User: The target is a HicB family antitoxin of a toxin-antitoxin system from Chloroflexota.

Target sequence: MADVAINAPLVEEGPPVPPEIAAQVEAYLRKPYHKVISGDADEGFLVQVVELPGCMTAAETEAEAIAQLPEAMTLWLEVMLLDGNPIPEADRDPAYSGRLHVRMPKSLHERLVKQADREGTSLNQWVVSLLSLGAGGAD

Starting nanobody, numbered sequentially along the chain: QVQLQESGGGLVQAGGSLRLSCAASGSLSDFILLGWYRQAPGKQRELVAVIFRGEINYADSVKGRFTISRDNAKNTVYLQMDSLRPEDTAVYYCNAVLKRGPGSNYWGQGTQVTVSS

Structure prediction before any mutation:
């Protein structure tokens, strides 16, 4: 039995999905939604879909978390579509505030501050640029 | 696997307070993320408050009015909601993401909060 990182029922007892919902899910999966990866090897890695609130999964490695994401997105979309809820657009949906609070090692914090100073940018802008690159590219 | 059970929802007048609870069937230390989301009819589900690796974040719309907290001994996450407004009316969902293992993202079934003017 495959486990699914989802907002929906267990896989072996999941509800039937009408063909029109399945087709819409397939279409949404092809859209250029943005993903953010957070975490470390000690506590695990979290992957979130920026435009889809609560669409996320975690695993022991980044690669594993990314590999699980299509199934998590599928179930997220199915729940929302079946409930008649709107699906946020990729790239252009302001559904998130854009604010995140992250705890990090003291040495990493110092390094980020020094890097931002050298680049002539604010700490916030520098961190955002690094997160954009690490999440699979700046869109 | 993991069970999340919300409680504490209800009807309250504007300006009032409610405290939501989310009991987890496992240790809270097993989760990388614990949080509360809400969804009003016809709206997108939105973040209310989250604890991510010990750091707390709130939606701008609830800052200063809502407080998320946790009690590790009771394996329970709380959302204290003060100065409630009619626009806070929604189904509130507890959310938890496991640090490890397949099937990491869990949701409760939701508890209704209704704020009357």
């Amino acid at each position: 039995m495959a486990d699914v990182a989802i907002n929906a029922p267990l896989v072996e007892e999941g509800p039937p999905v009408p063909p029109e919902i399945a087709a819409q899910v397939e279409a949404y999966l092809r859209k250029p939604y943005h993903k953010v990866i957070s975490g470390d090897a000690d506590e695990g890695f979290l992957v979130q879909v920026v435009e889809l609130p609560g669409c996320m999964t975690a695993a022991e490695t980044e690669a594993e978390a990314i590999a699980q994401l299509p199934e998590a997105m599928t179930l997220w979309l199915e729940v929302m579509l079946l409930d008649g809820n709107p699906i946020p657009e990729a790239d252009r949906d302001p559904a998130y505030s854009g604010r995140l609070h992250v705890r990090m090692p003291k040495s990493l914090h110092e390094r980020l501050v020094k890097q931002a100073d050298r680049e002539g940018t604010s700490l916030n802008q520098w961190v955002v640029s690094l997160l954009s690159l690490g999440a699979g590219g700046a869109d | 696997q993991v069970q999340l059970q919300e409680s504490g929802g209800g009807l309250v007048q504007a300006g009032g307070s409610l405290r939501l609870s989310c009991a987890a069937s496992g240790s809270l230390s097993d989760f990388i993320l614990l949080g509360w989301y809400r969804q009003a009819p016809g709206k997108q589900r939105e973040l209310v408050a989250v604890i991510f690796r010990g750091e707390i974040n709130y939606a701008d719309s609830v800052k200063g009015r809502f407080t998320i907290s946790r009690d590790n001994a009771k394996n329970t996450v709380y959302l204290q909601m003060d100065s409630l407004r009619p626009e806070d009316t929604a189904v509130y969902y507890c959310n938890a993401v496991l640090k490890r293992g397949p099937g990491s993202n869990y949701w409760g079934q939701g508890t209704q909060v209704t704020v009357s003017s």

Model: The structures and the effect of each replacement are computed predictions, not measurements.

User: What happens when the nanobody gets Arg53Asp in CDR2 and Gly101Trp in CDR3?

Model: The pair is predicted to be deleterious, so the starting design remains the parent sequence. One replacement reverses a charge and the other adds bulk to a flexible loop, but neither design has a reliable pose, so contacts cannot explain the result.

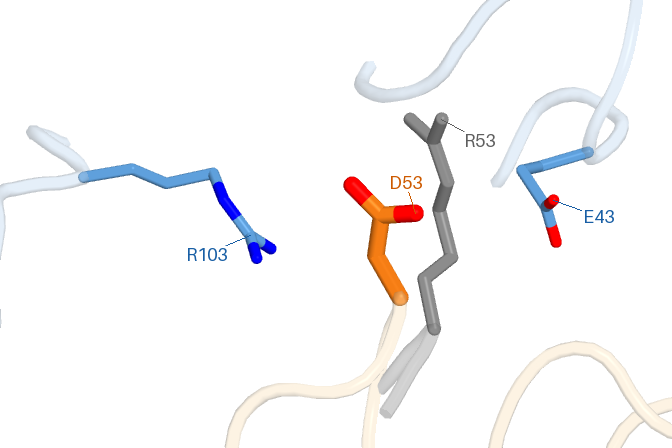
Arg53Asp near target Glu43 and Arg103, with the old binder laid onto the new pose, the old side chain gray, the new one orange and target residues blue. Each close-up shows one of several predicted models, with close polar atoms joined by dashes; the discussion ignores those that don't recur across predictions.

User: And Asn105Ala, in CDR3?

Model: Computed binding goes down, and Asn105 stays. Alanine removes an amide that can form hydrogen bonds, though with both poses uncertain, no particular lost contact can be named.

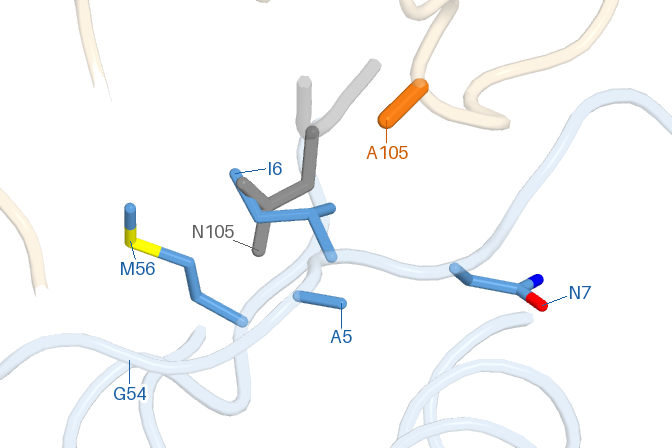
Asn105Ala with target Asn7, Gly54 and Met56.

User: What does Phe52Tyr do in CDR2?

Model: The modelled interaction gets much stronger, and this becomes the parent sequence. A credible pose now appears, in which Tyr52 rests against target Leu46 and hydrogen-bonds to target Ser38. Tyrosine differs from phenylalanine only by a hydroxyl, so that bond probably helps fix the ring on this strand surface.

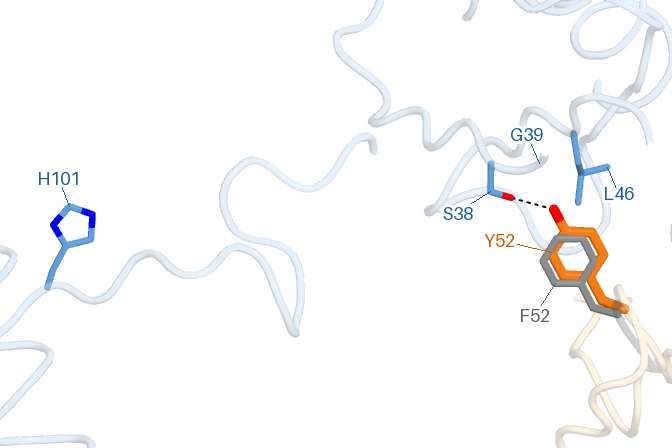
Phe52Tyr with target Ser38, Gly39 and Leu46.

User: How does Leu33Pro in CDR1 fare?

Model: It is predicted to be highly damaging and is dropped. Leu33 lies against target Met56, and with proline the nanobody has no dependable placement. Proline reaches less far and restricts the backbone, either of which could spoil this hydrophobic contact.

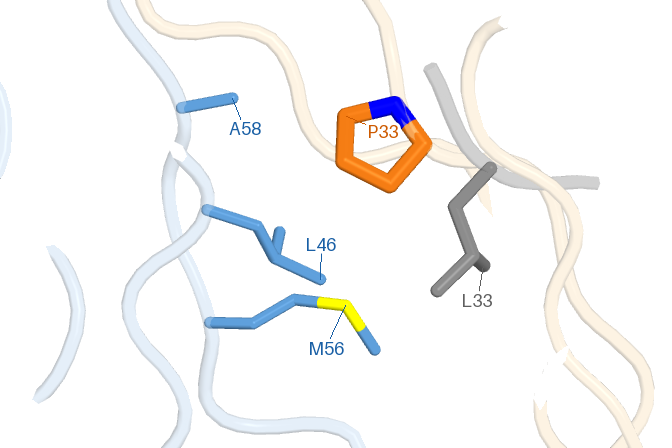
Leu33Pro with target Leu46, Met56 and Ala58.

User: What about Gly101Thr together with Asn105Gln in CDR3?

Model: Computed binding falls sharply, so neither is kept. In the parent sequence, Gly101 just grazes target Gln68, while Asn105 contacts target Met56 and hydrogen-bonds to the backbone of Gly54 and Met56. The variant has no convincing pose. Glutamine may be too long for those bonds, or threonine may constrain the loop.

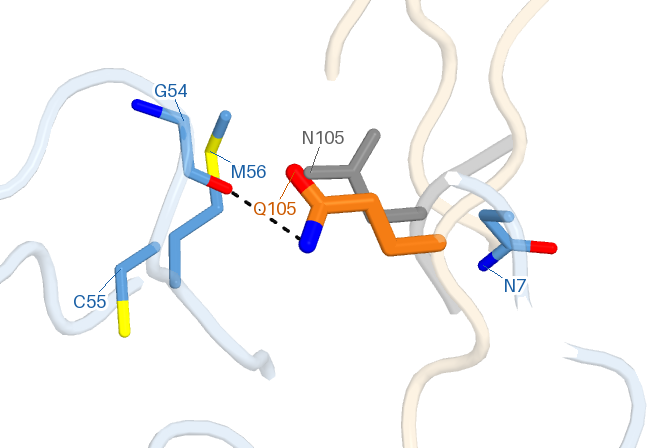
Asn105Gln with target Gly54, Cys55 and Met56.

User: Suppose Ile32Ser in CDR1 is combined with Arg100Lys in CDR3.

Model: The modelled interaction gets weaker, and the parent sequence stands. Ile32 covers target Gly44 and Leu46, whereas the small, polar serine only brushes Glu43. Lys100 touches target Gly44 and Glu60 and hydrogen-bonds to the Ala41 backbone, but lacks arginine's salt bridge to Glu60. Either loss could be responsible.

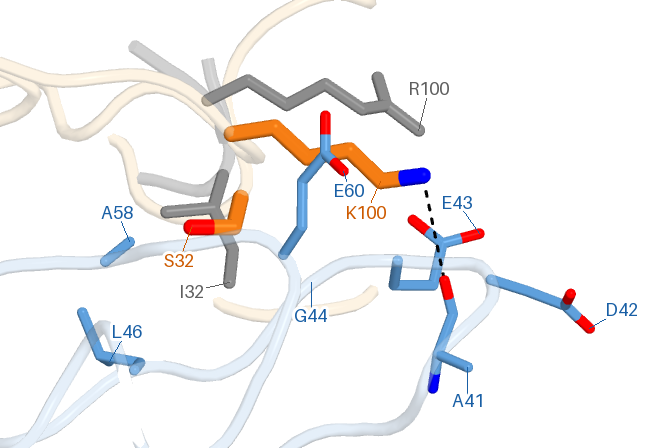
Ile32Ser and Arg100Lys with target Ala41, Glu43, Gly44, Leu46 and Glu60.

User: What comes of Pro102Arg and Gly103Phe in CDR3?

Model: Together they are predicted to be beneficial, and both enter the parent sequence. Neither old residue makes a consistent target contact. Arg102 now forms a salt bridge with target Glu71 and leans on Leu10, while Phe103 meets target Pro9, Leu10 and Leu75. The loop tip seems to gain both charge pairing and hydrophobic contact, though this round cannot divide the credit.

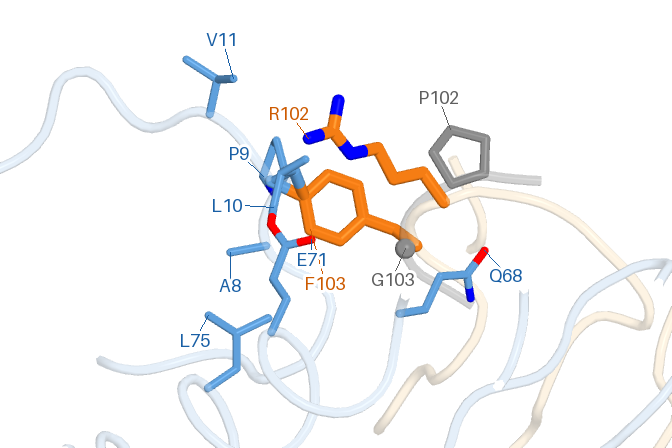
Pro102Arg and Gly103Phe with target Pro9, Leu10, Glu71 and Leu75.

User: And Phe103Tyr at that loop tip?

Model: It is predicted to be neutral, so Phe103 stays. Tyrosine keeps the contact with target Leu75 and gives up Pro9 and Leu10, instead touching and hydrogen-bonding to Glu71. The polar gain may roughly offset the hydrophobic loss.

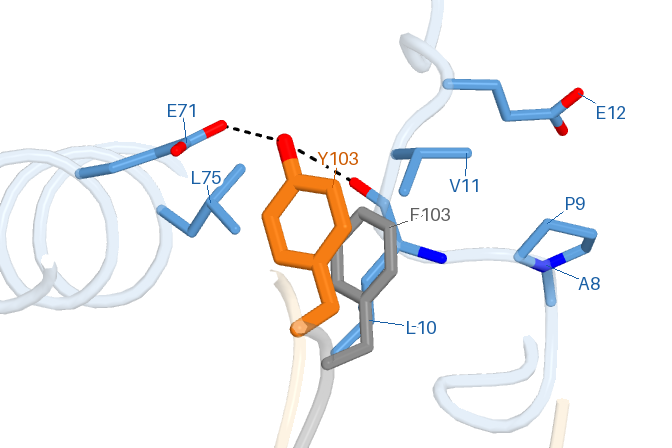
Phe103Tyr with target Pro9, Leu10, Glu71 and Leu75.

User: What is the effect of Leu33Gly with Tyr52Arg?

Model: The combination is predicted to be strongly deleterious and is discarded. No trustworthy pose remains. Glycine removes the side chain that meets target Met56, and arginine puts a flexible, charged group where the ring meets target Ser38 and Leu46. Either could be enough.

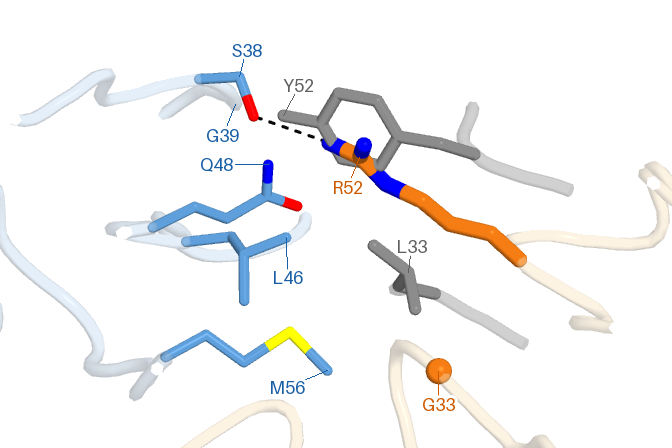
Leu33Gly and Tyr52Arg with target Ser38, Leu46 and Met56.

User: How about Tyr52Leu, plus Val97Glu in CDR3?

Model: Computed binding drops steeply, leaving the parent sequence unchanged. The pose becomes uncertain. Leucine cannot hydrogen-bond to target Ser38, and glutamate brings a charge to where Val97 touches the nonpolar target Met56. Both are plausible costs, but they cannot be separated here.

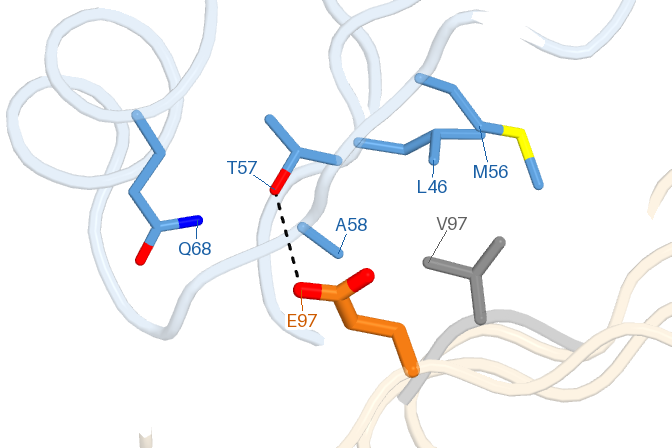
Val97Glu with target Leu46, Met56 and Thr57.

User: What does Tyr52Asn do alone?

Model: The modelled interaction gets far weaker, so Tyr52 is retained. The nanobody loses its defined placement. Asparagine can hydrogen-bond, but it is probably too short and polar to reach target Ser38 while covering Leu46. Taken with the phenylalanine comparison, this suggests that both ring and hydroxyl matter.

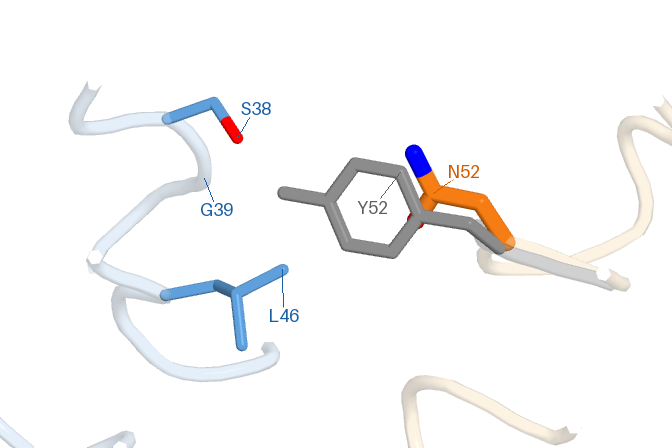
Tyr52Asn laid onto the earlier design's pose, with target Ser38, Gly39 and Leu46.

User: And Lys99His in CDR3?

Model: It is predicted to be severely damaging and is not carried forward. Lys99 lies against target Glu43, and the histidine variant has no reliable pose. A long, positive side chain may suit this acidic neighborhood better than a mostly neutral ring, although that modest contact does not fully explain so large an effect.

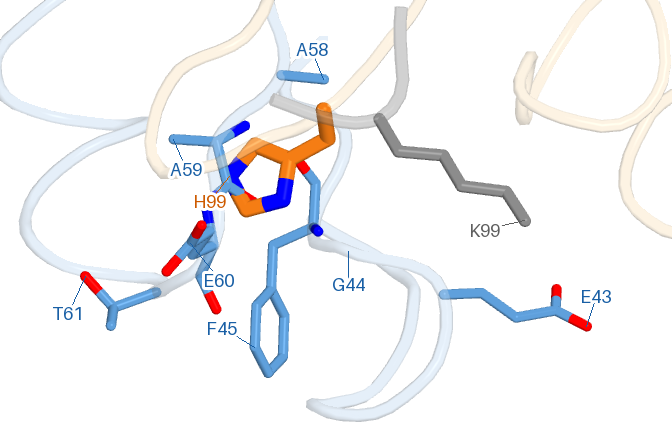
Lys99His laid onto the earlier design's pose, with target Glu43, Gly44 and Glu60.

User: How does Ser104Asn in CDR3 turn out?

Model: Computed binding goes up, and Asn104 joins the parent sequence. Like serine, it hydrogen-bonds to target Thr57 and the Ala58 backbone. The new contacts lie elsewhere: nanobody Val97 now touches target Thr57, and the backbone of nanobody Gly101 hydrogen-bonds to target Gln68. Asparagine may therefore help by seating the whole loop a little differently.

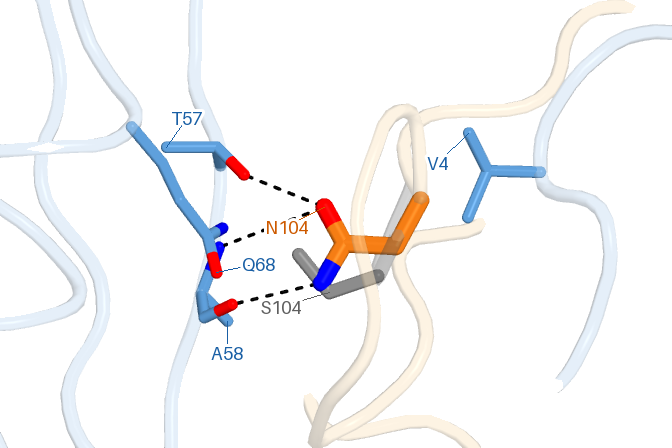
Ser104Asn with target Thr57, Ala58 and Gln68.

User: What about Val97Ile with Arg100Lys?

Model: The pair is predicted to be deleterious, and both are set aside. Ile97 still meets target Met56 but trades Thr57 for Leu46. Here Lys100 preserves the contact and salt bridge with target Glu60. The extra bulk at 97 or the different shape of the charged group at 100 may matter, but the contacts do not settle which.

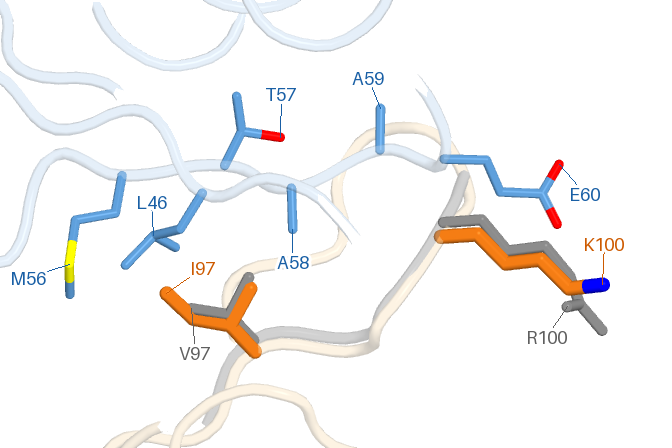
Val97Ile and Arg100Lys with target Leu46, Met56, Thr57 and Glu60.

User: What happens with Leu33Ile?

Model: It is predicted to be tolerated, with no clear gain, so Leu33 stays. Isoleucine keeps target Met56 and adds Leu46, and nanobody Gln39 picks up a contact with target Asn85. Meanwhile, nanobody Ile32 loses target Gly44 and nanobody Arg53 loses target Gly39. These shifts appear to balance out.

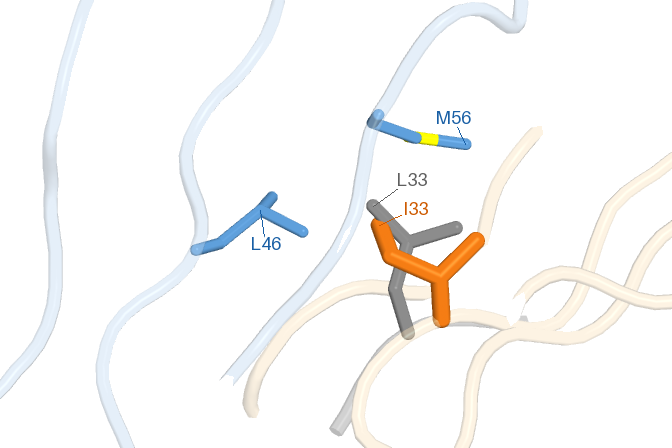
Leu33Ile with target Leu46 and Met56.

User: And Arg102Pro?

Model: The modelled interaction gets weaker, so Arg102 is kept. Proline cannot form the salt bridge to target Glu71 and only skims Gln68 and Glu71. Because Phe103 is still present, this reversal indicates that arginine makes its own contribution, probably through that charge pair.

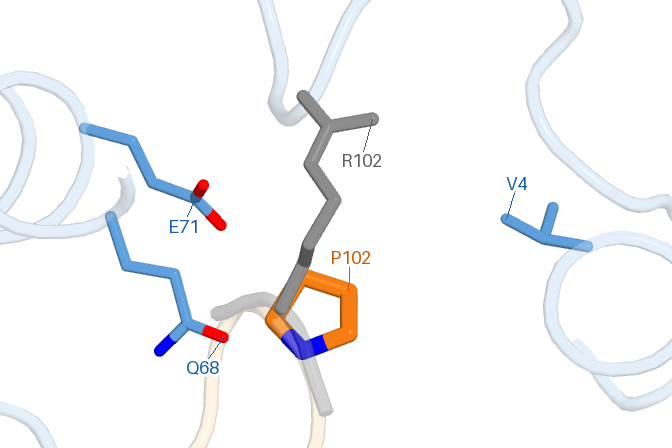
Arg102Pro with target Gln68 and Glu71.

User: What does Asn105Met do?

Model: Computed binding goes down a long way, and Asn105 remains. The hydrogen bonds to the backbone of target Gly54 and Met56 disappear and the pose shifts. Methionine settles against target Cys55, Met56, Ala72 and Trp76, while nanobody Val97 reaches target Leu46. The added hydrophobic contact apparently cannot make up for the amide's bonds.

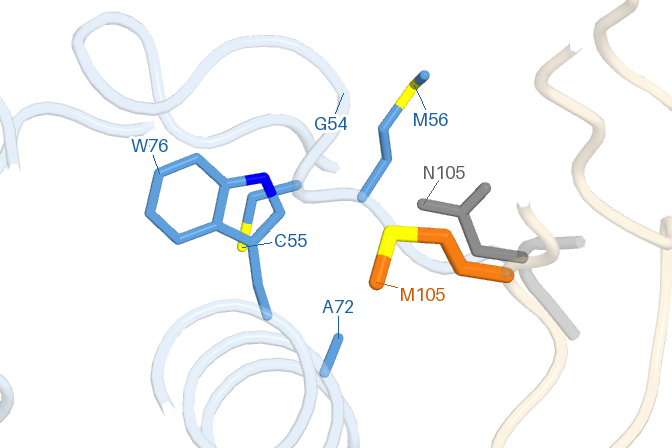
Asn105Met with target Gly54, Cys55, Met56, Ala72 and Trp76.

User: Which design comes out best overall?

Model: The one carrying Phe52Tyr, Pro102Arg, Gly103Phe and Ser104Asn. Its predicted binding is far better than the starting design's, though the modelled interface is only moderately confident.

Final sequence: QVQLQESGGGLVQAGGSLRLSCAASGSLSDFILLGWYRQAPGKQRELVAVIYRGEINYADSVKGRFTISRDNAKNTVYLQMDSLRPEDTAVYYCNAVLKRGRFNNYWGQGTQVTVSS

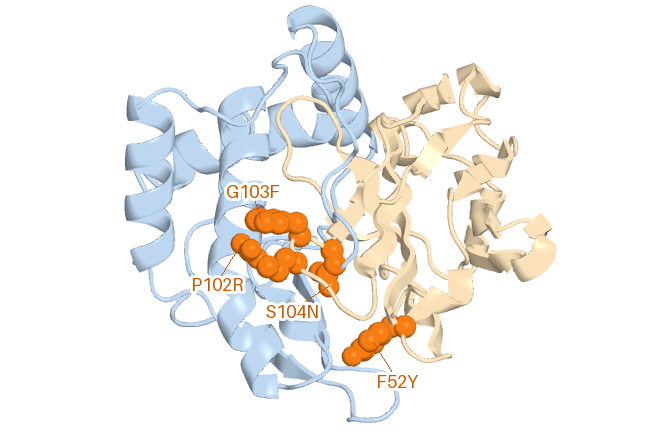
The whole final complex, with the target pale blue, the binder pale orange and the side chains that differ from the start as orange spheres.

User: So what does this target want from a binder?

Model: The predictions favor hydrophobic cover for the target's strands, held in place by hydrogen bonds. Nanobody Ile32, Leu33 and Val97 provide that cover around target Leu46 and Met56, with isoleucine serving equally well at 33. Position 52 favors tyrosine, which contacts Leu46 and bonds to Ser38. Asparagines at 104 and 105 suit target Thr57 and the backbone of Gly54, Met56 and Ala58.

Around this core, the predictions favor positive side chains facing acidic target residues: Lys99 by Glu43, Arg100 with Glu60 and Arg102 with Glu71. Position 103 accepts phenylalanine or tyrosine near target Glu71. The final model also pairs nanobody Arg53 with target Asp40 and places framework residues Tyr37, Gln39, Gln44, Arg45 and Trp107 against the target, though none of these is tested alone.

The predictions argue against proline at 33 or 102, phenylalanine or asparagine at 52, histidine at 99, and alanine or methionine at 105. Shrinking Ile32, or putting a charge or extra bulk at 97, also looks unfavorable, but that evidence comes only from paired replacements.